# Fitting a minibinder to AfsQ1

A helix-borne phenylalanine, set among nonpolar side chains with acidic residues nearby, marks the site studied here on the bacterial transcriptional regulatory protein AfsQ1. All the structures and binding effects that follow come from computation, not measurement.

The target sequence is: MAKIVCIDDDIDVLETCKLLLTEAGHSVETATTEKDGLAKTKEFNPDLIMLDLMMEDITTGFHLAYNFRSDDVMKFKPILMLTSINQKPGANLNPDAEGEFLPVDAFIEKPIRRETLLNSVNALLSLPKEKINVSGRNKVI

The 67-residue binder, our first running best, starts as: NRREERRQRFISEGFHEEAKNMAMFLLRVAKRFVPAEEIRRLERKVAEAKPEERYDLMEELYHLVFN

Predicted starting complex, target first:
């Protein structure tokens, strides 16, 4: 149905995402590093990018998001950001609030749940091009 | 070490606006559990930081939010 690239340094997360998305009828490529993620995204030309916020390097998730938004081909692809930021009371990410400075279109919290993942992916695949958060000034859905 | 190499590359390649945006993102999250006075101080630090200082400030905020 759709082509999806998943970028995360956690191989277990990638295997879970690949399993769930492939069972839903999507074609999935995975990458564990920034360099491989950039290369596979260009080669595969996905319909949706899943990107880990909290990769081992504190800057990698942010940098990848900005890199994709600066690329003429990838800039309008929906980006689903994976996060584990909810370790502190009140630290829950609000996609509407946080999207101003991070040019992604939705967040989902780890651990990955099947229903949450599939609903978020379906919503993003239906997102009109003009609603994609290209600059970080548009609200995330 | 690799952390210092990444820091120097980030500074030398001029990703200063990206660092500012990440710092502002982290401040937005921290605002939900950090006292307002401390947030105002950190916001002033981000606004006043020289471009080459932004990576270290972003890293400080990262550890505040995640640690």
């Amino acid at each position: 149905m759709a082509k999806i690239v998943c970028i995360d340094d956690d191989i277990d997360v990638l295997e879970t995402c690949k399993l769930l998305l492939t069972e839903a009828g999507h074609s999935v490529e995975t990458a564990t590093t920034e360099k491989d993620g950039l290369a596979k995204t260009k080669e595969f030309n996905p319909d949706l990018i899943m990107l880990d916020l909290m990769m081992e390097d504190i800057t990698t998730g942010f940098h990848l998001a900005y890199n994709f938004r600066s690329d003429d081909v990838m800039k309008f692809k929906p980006i689903l950001m994976l996060t584990s930021i909810n370790q502190k009371p009140g630290a829950n990410l609000n996609p509407d609030a946080e999207g101003e400075f991070l040019p992604v279109d939705a967040f989902i919290e780890k651990p990955i749940r099947r229903e949450t993942l599939l609903n978020s992916v379906n919503a993003l695949l239906s997102l009109p091009k003009e609603k994609i958060n290209v600059s970080g000034r548009n609200k995330v859905i | 070490n690799r952390r210092e190499e990444r820091r120097q590359r980030f500074i030398s390649e001029g990703f200063h606006e990206e660092a500012k945006n990440m710092a502002m993102f982290l401040l937005r999250v921290a605002k939900r559990f950090v006292p307002a006075e401390e947030i105002r101080r950190l916001e002033r630090k981000v606004a006043e930081a020289k471009p080459e200082e932004r990576y270290d400030l972003m890293e400080e905020l990262y550890h505040l939010v995640f640690n």

## The central helix and its neighbors

Is binding diminished in the variant that changes binder phenylalanine 25 to isoleucine and arginine 28 to histidine? Yes, it is predicted to be. On helix 2, Phe25 nestles among target Leu53, Phe62, Leu93 and Leu102, while binder Arg28 forms a salt bridge with target Glu100. The variant cannot be placed reliably, so lost aromatic bulk and lost charge are both possible causes.

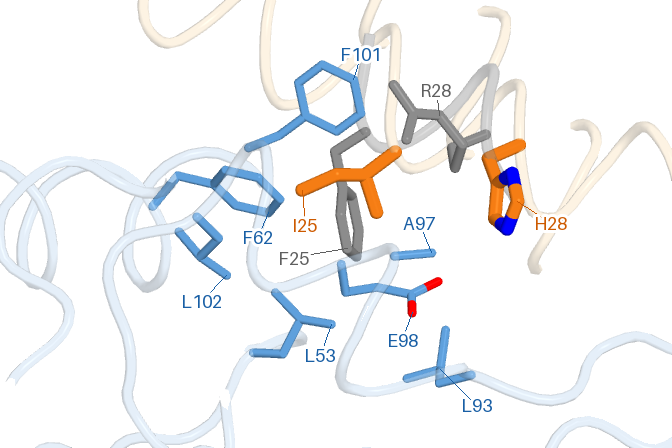
Phenylalanine 25 to isoleucine and arginine 28 to histidine near target Phe62 and Phe101, with old side chains gray, new ones orange and target residues blue. Each close-up shows one of several predicted models, with close polar atoms joined by dashes; the text counts only contacts that most of the models share.

If binder methionine 22 were changed to lysine, would binding suffer? Yes, modelled binding would suffer. The methionine lies against target Thr59 and Phe62. No dependable arrangement emerges for lysine, plausibly because burying its charge there is costly.

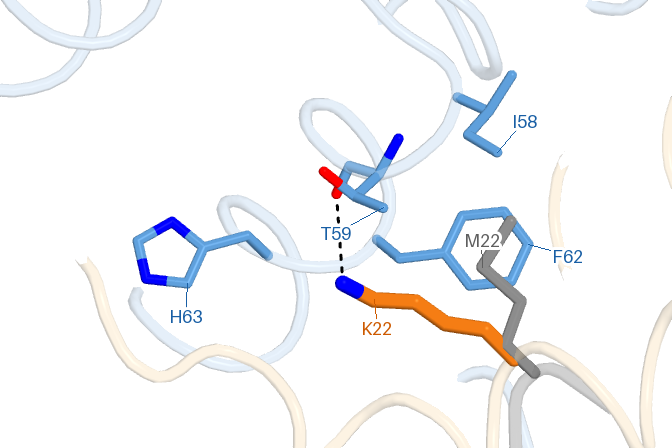
Methionine 22 to lysine, beside target Thr59 and Phe62.

Does the variant changing glutamate 59 to phenylalanine and valine 65 to glutamate retain less affinity than the running best? Yes, it is expected to retain less. The original residues, on binder helix 4, touch target Ile58 and Ile85 respectively. A charge beside Ile85 may be unwelcome, but the variant's placement is uncertain and either change could be responsible.

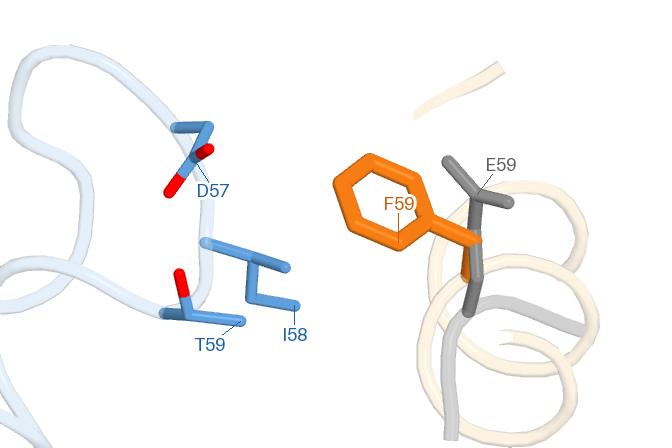
Glutamate 59 to phenylalanine, near target Asp57, Ile58 and Thr59.

Is binding diminished by changing binder phenylalanine 15 to histidine and asparagine 67 to tryptophan? No, it is predicted to be about the same, and neither change is kept. Both positions lie in loops. Histidine still offers a ring to target His63, and tryptophan, like asparagine, only grazes target Lys88.

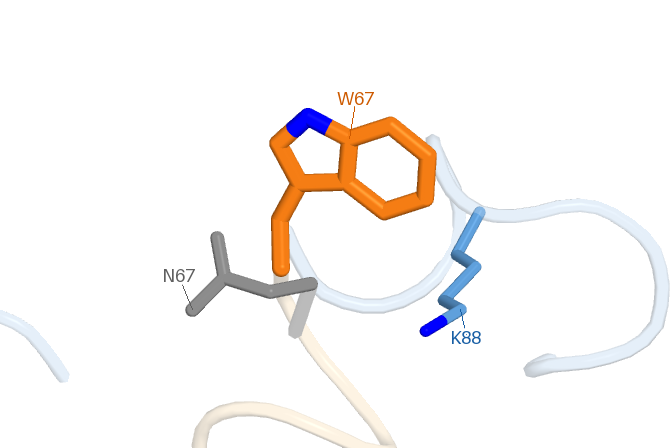
Asparagine 67 to tryptophan, near target Lys88.

Would binding suffer if binder glutamate 18 were changed to alanine? Yes, it is computed to weaken. From helix 2, the glutamate hydrogen-bonds to target His63 and leans on target Tyr66. Alanine lacks both the reach and the polar tip, a likely explanation, although its complex cannot be modelled with confidence.

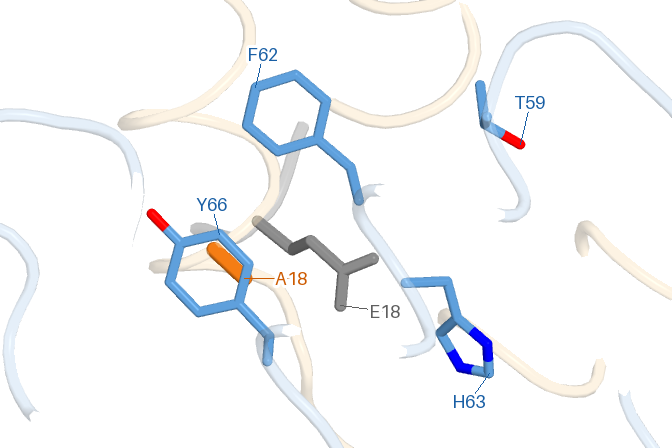
Glutamate 18 to alanine, facing target His63 and Tyr66.

## The acidic rim and the binder's tail

Does the variant changing binder arginine 6 to glutamine and arginine 28 to asparagine retain less affinity? No, it is predicted to hold more, and it becomes the running best. Salt bridges to target Asp57 and Glu100 disappear, while packing against Asp57 and Phe101 survives. On binder helix 1, Gln6 and Arg9 gain hydrogen bonds to target Thr59 and His63 respectively. Exposed salt bridges often contribute little, which may make this trade affordable, but neither change can be credited alone.

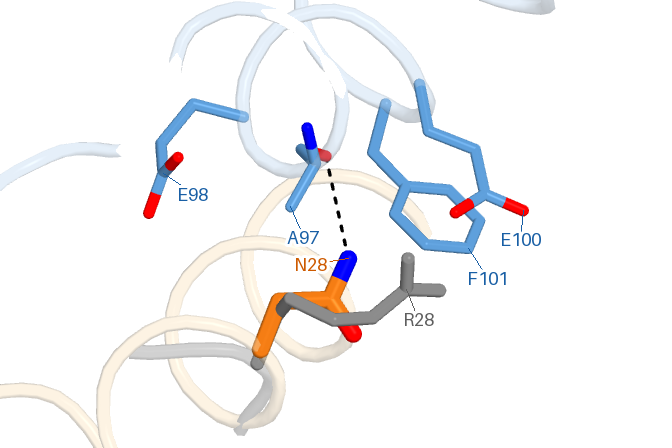
Arginine 28 to asparagine, near target Ala97, Glu100 and Phe101.

Is binding diminished by changing binder arginine 3 to histidine and phenylalanine 66 to valine? No, it is essentially undiminished in the model, and the running best stands. Either residue at position 3 merely brushes target Asp57. Valine gives up the ring's contacts with target Met54 and Ile85, and the contacts do not explain why this costs so little.

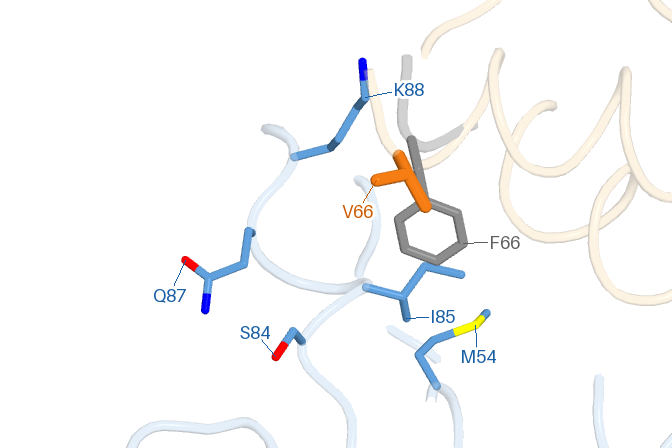
Phenylalanine 66 to valine, near target Met54 and Ile85.

If binder leucine 64 were changed to phenylalanine, would binding suffer? No, it is expected to hold steady, and the leucine stays. A backbone hydrogen bond to target Lys88 vanishes and the new ring finds no lasting partner, suggesting that this helix 4 position contributes little.

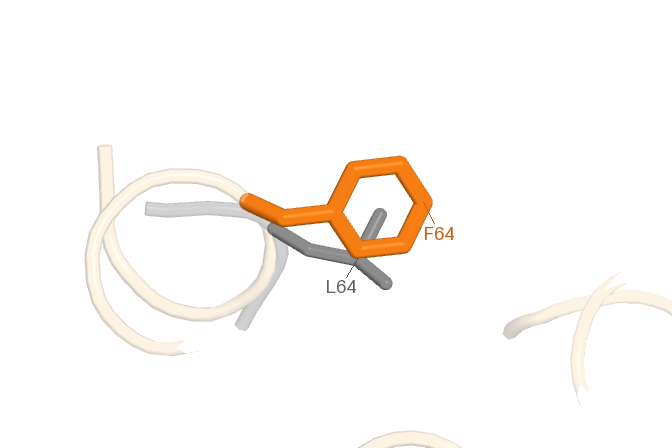
Leucine 64 to phenylalanine, with no target residue close enough to draw.

Does the variant changing binder asparagine 21 to aspartate and phenylalanine 66 to tryptophan retain less affinity than the running best? Yes, its computed affinity is lower. Aspartate keeps the hydrogen bond to target Tyr66, but both it and binder Asn28 lose touch with target Phe101. Tryptophan adds target Leu53 to the Met54 and Ile85 contacts. The new charge or the extra bulk may outweigh that gain.

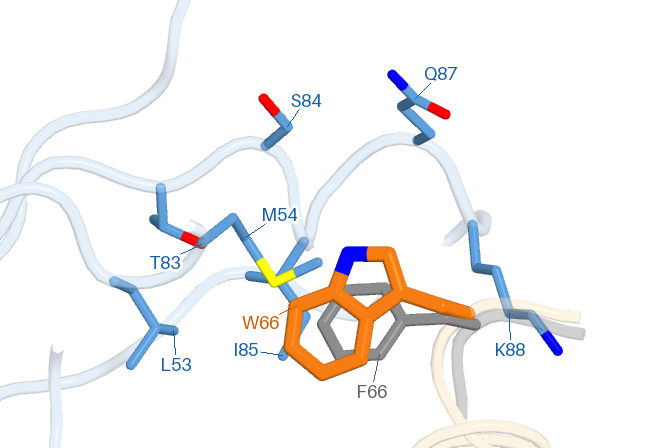
Phenylalanine 66 to tryptophan, near target Leu53, Met54 and Ile85.

## Along the target's aromatic helix

Is binding diminished when binder asparagine 21 alone is changed to phenylalanine? Yes, predicted binding is diminished. The ring meets target Tyr66 and Asn138, but gives up the Tyr66 hydrogen bond and the Phe101 contact, and binder helix 1 loses interactions with target Glu56 and Thr59. Both replacements at position 21 forfeit target Phe101, which hints that this contact matters.

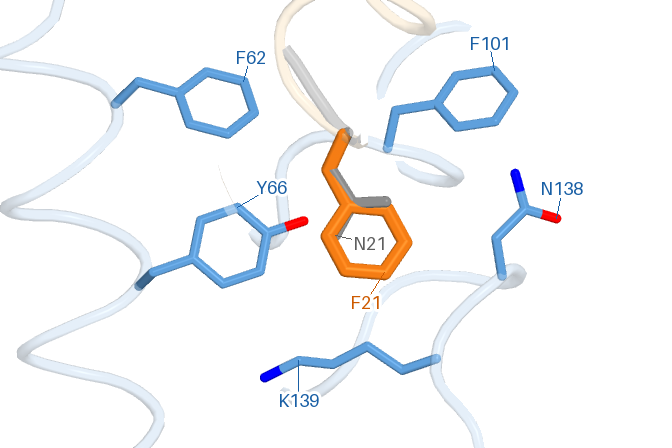
Asparagine 21 to phenylalanine, among target Tyr66, Phe101 and Asn138.

Would binding suffer on changing binder phenylalanine 10 to tyrosine and tyrosine 62 to serine? No, modelled binding would hold roughly steady, and the pair is set aside. On helix 1, the new tyrosine keeps target Thr59 but lets go of His63. On helix 4, serine loses target Met54 and scarcely reaches Ile58. The changes may be harmless, or they may offset each other.

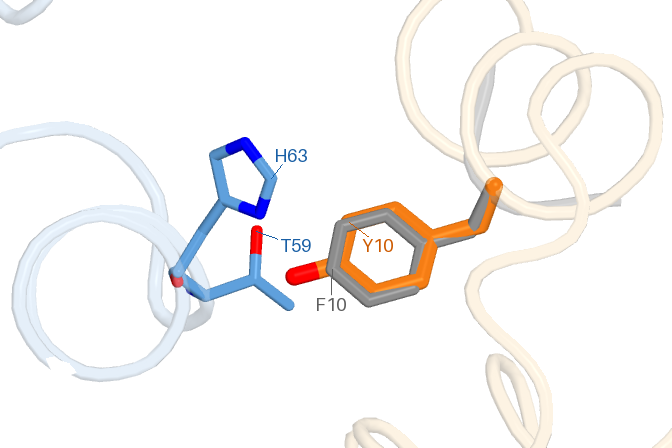
Phenylalanine 10 to tyrosine, beside target Thr59 and His63.

Does the variant changing binder glutamine 6 to arginine and leucine 26 to tryptophan retain less affinity? No, it is predicted to hold far more, and it becomes the running best. The leucine, on helix 2, has no stable partner, whereas tryptophan reaches target Met54, Phe62 and Ile85. Its broad ring plausibly fills unused nonpolar space. Arginine also restores the salt bridge to target Asp57, so the gain belongs to the pair.

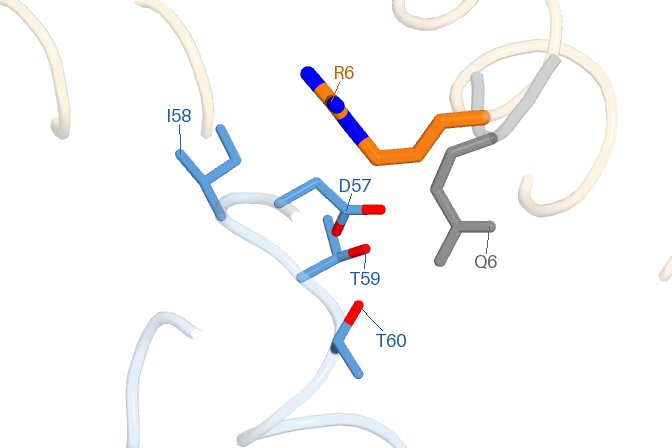
Glutamine 6 to arginine, near target Asp57 and Thr59.

## The flanks of the nonpolar patch

Is binding diminished by changing binder methionine 24 to leucine? No, computed binding is about the same, and methionine stays. Both side chains rest on target Phe101, so either nonpolar shape seems to serve at this helix 2 position.

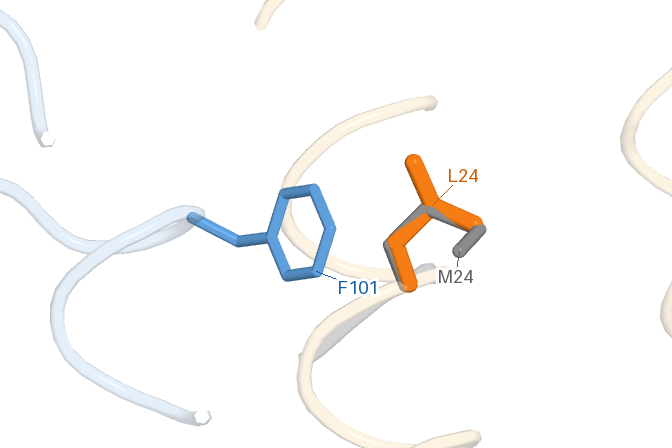
Methionine 24 to leucine, beside target Phe101.

If binder phenylalanine 10 were changed to leucine and valine 29 to alanine, would binding suffer? Yes, it is predicted to suffer greatly. Leucine trades target Thr59 for His63. On helix 2, valine sits against target Ala91 and Glu98, whereas alanine only skims Ile85 and Glu98. Binder Phe25 also loses target Ile85. Shrinking two side chains may loosen the fit, though their shares cannot be separated.

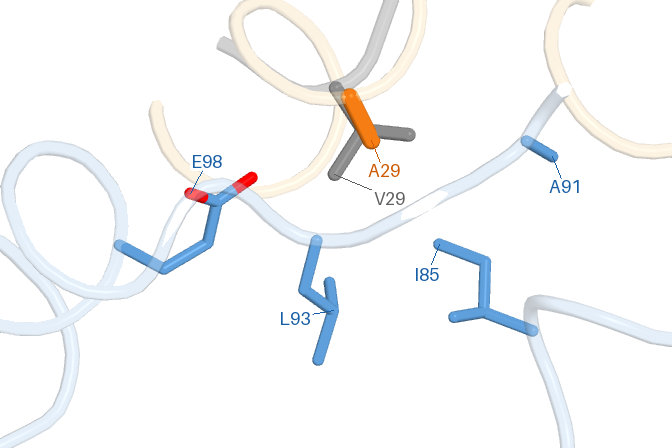
Valine 29 to alanine, near target Ile85, Ala91 and Glu98.

Does the variant changing binder glutamate 17 to proline and methionine 22 to glutamine retain less affinity than the running best? Yes, it is expected to retain less. Neither residue at position 17 engages the target steadily. Glutamine keeps target Thr59 and Phe62 and hydrogen-bonds to the Ile58 backbone, but loses Tyr66. As with lysine, polarity may suit this spot poorly, although proline could also disturb helix 2.

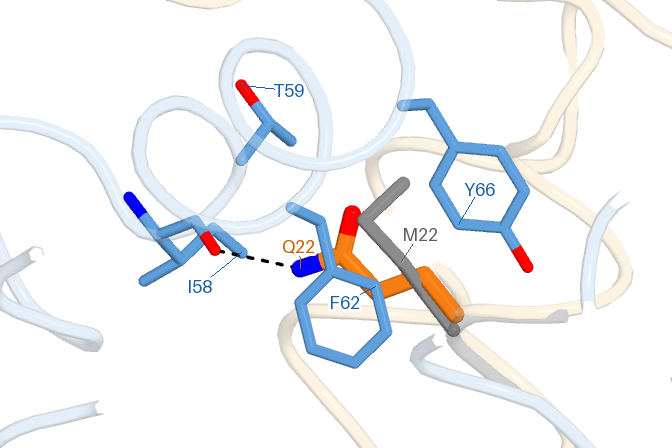
Methionine 22 to glutamine, among target Ile58, Thr59, Phe62 and Tyr66.

Is binding diminished when binder phenylalanine 10 alone is changed to tyrosine? No, predicted binding is enhanced, and the change is kept. Both rings lie against target Thr59, while binder Arg9 gains target His63 and binder Phe25 loses target Phe107. The added hydroxyl shows no hydrogen bond to the target, so the contacts leave the gain largely unexplained.

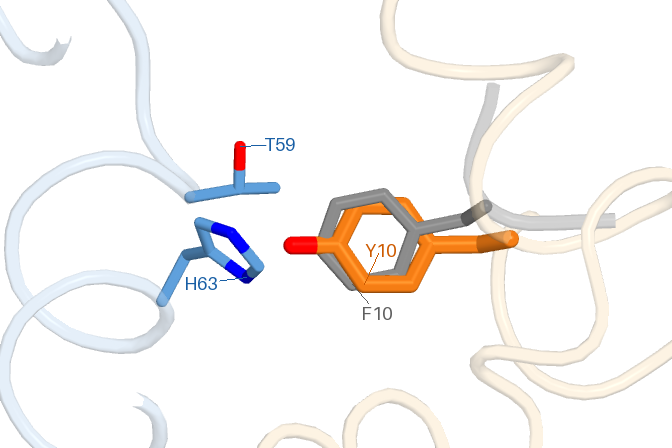
Phenylalanine 10 to tyrosine, with target Thr59 and His63.

## The whole interface

This last variant is the best overall and is predicted to bind far better than the start. Its net changes are phenylalanine 10 to tyrosine, leucine 26 to tryptophan and arginine 28 to asparagine.

Its sequence is: NRREERRQRYISEGFHEEAKNMAMFWLNVAKRFVPAEEIRRLERKVAEAKPEERYDLMEELYHLVFN

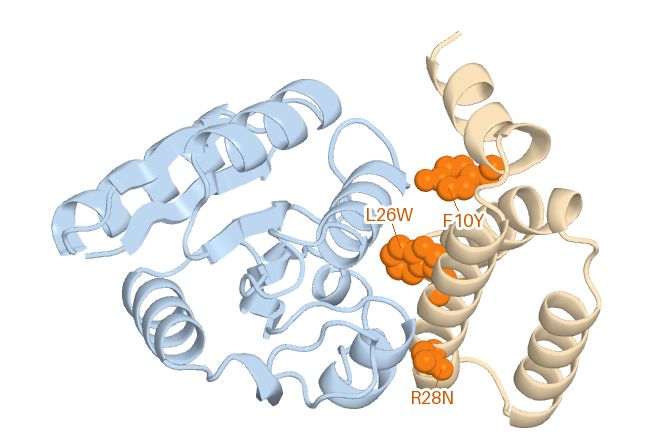
The final complex, with the target pale blue, the binder pale orange and side chains that differ from the start as orange spheres.

The predictions favor a binder whose helix 2 covers target Phe62 and its nonpolar neighbors with large hydrophobic side chains: binder Met22, Phe25 and Trp26, with Val29 alongside. Around that core, they favor binder Glu18 hydrogen-bonding to target His63, a small neutral Asn21 against target Tyr66 and Phe101, and binder Tyr10 over target Thr59. Binder Arg6 faces the acidic rim and Asn28 meets target Phe101, though their support, like that for Trp26, comes from paired changes.

Binder positions 3, 15, 24, 64 and 67 tolerate the replacements tried. The predictions argue against putting charge or polarity at position 22, trimming position 18, or placing a bulky ring at 21, and, less certainly, against shrinking positions 25 and 29 or adding an acid at 65.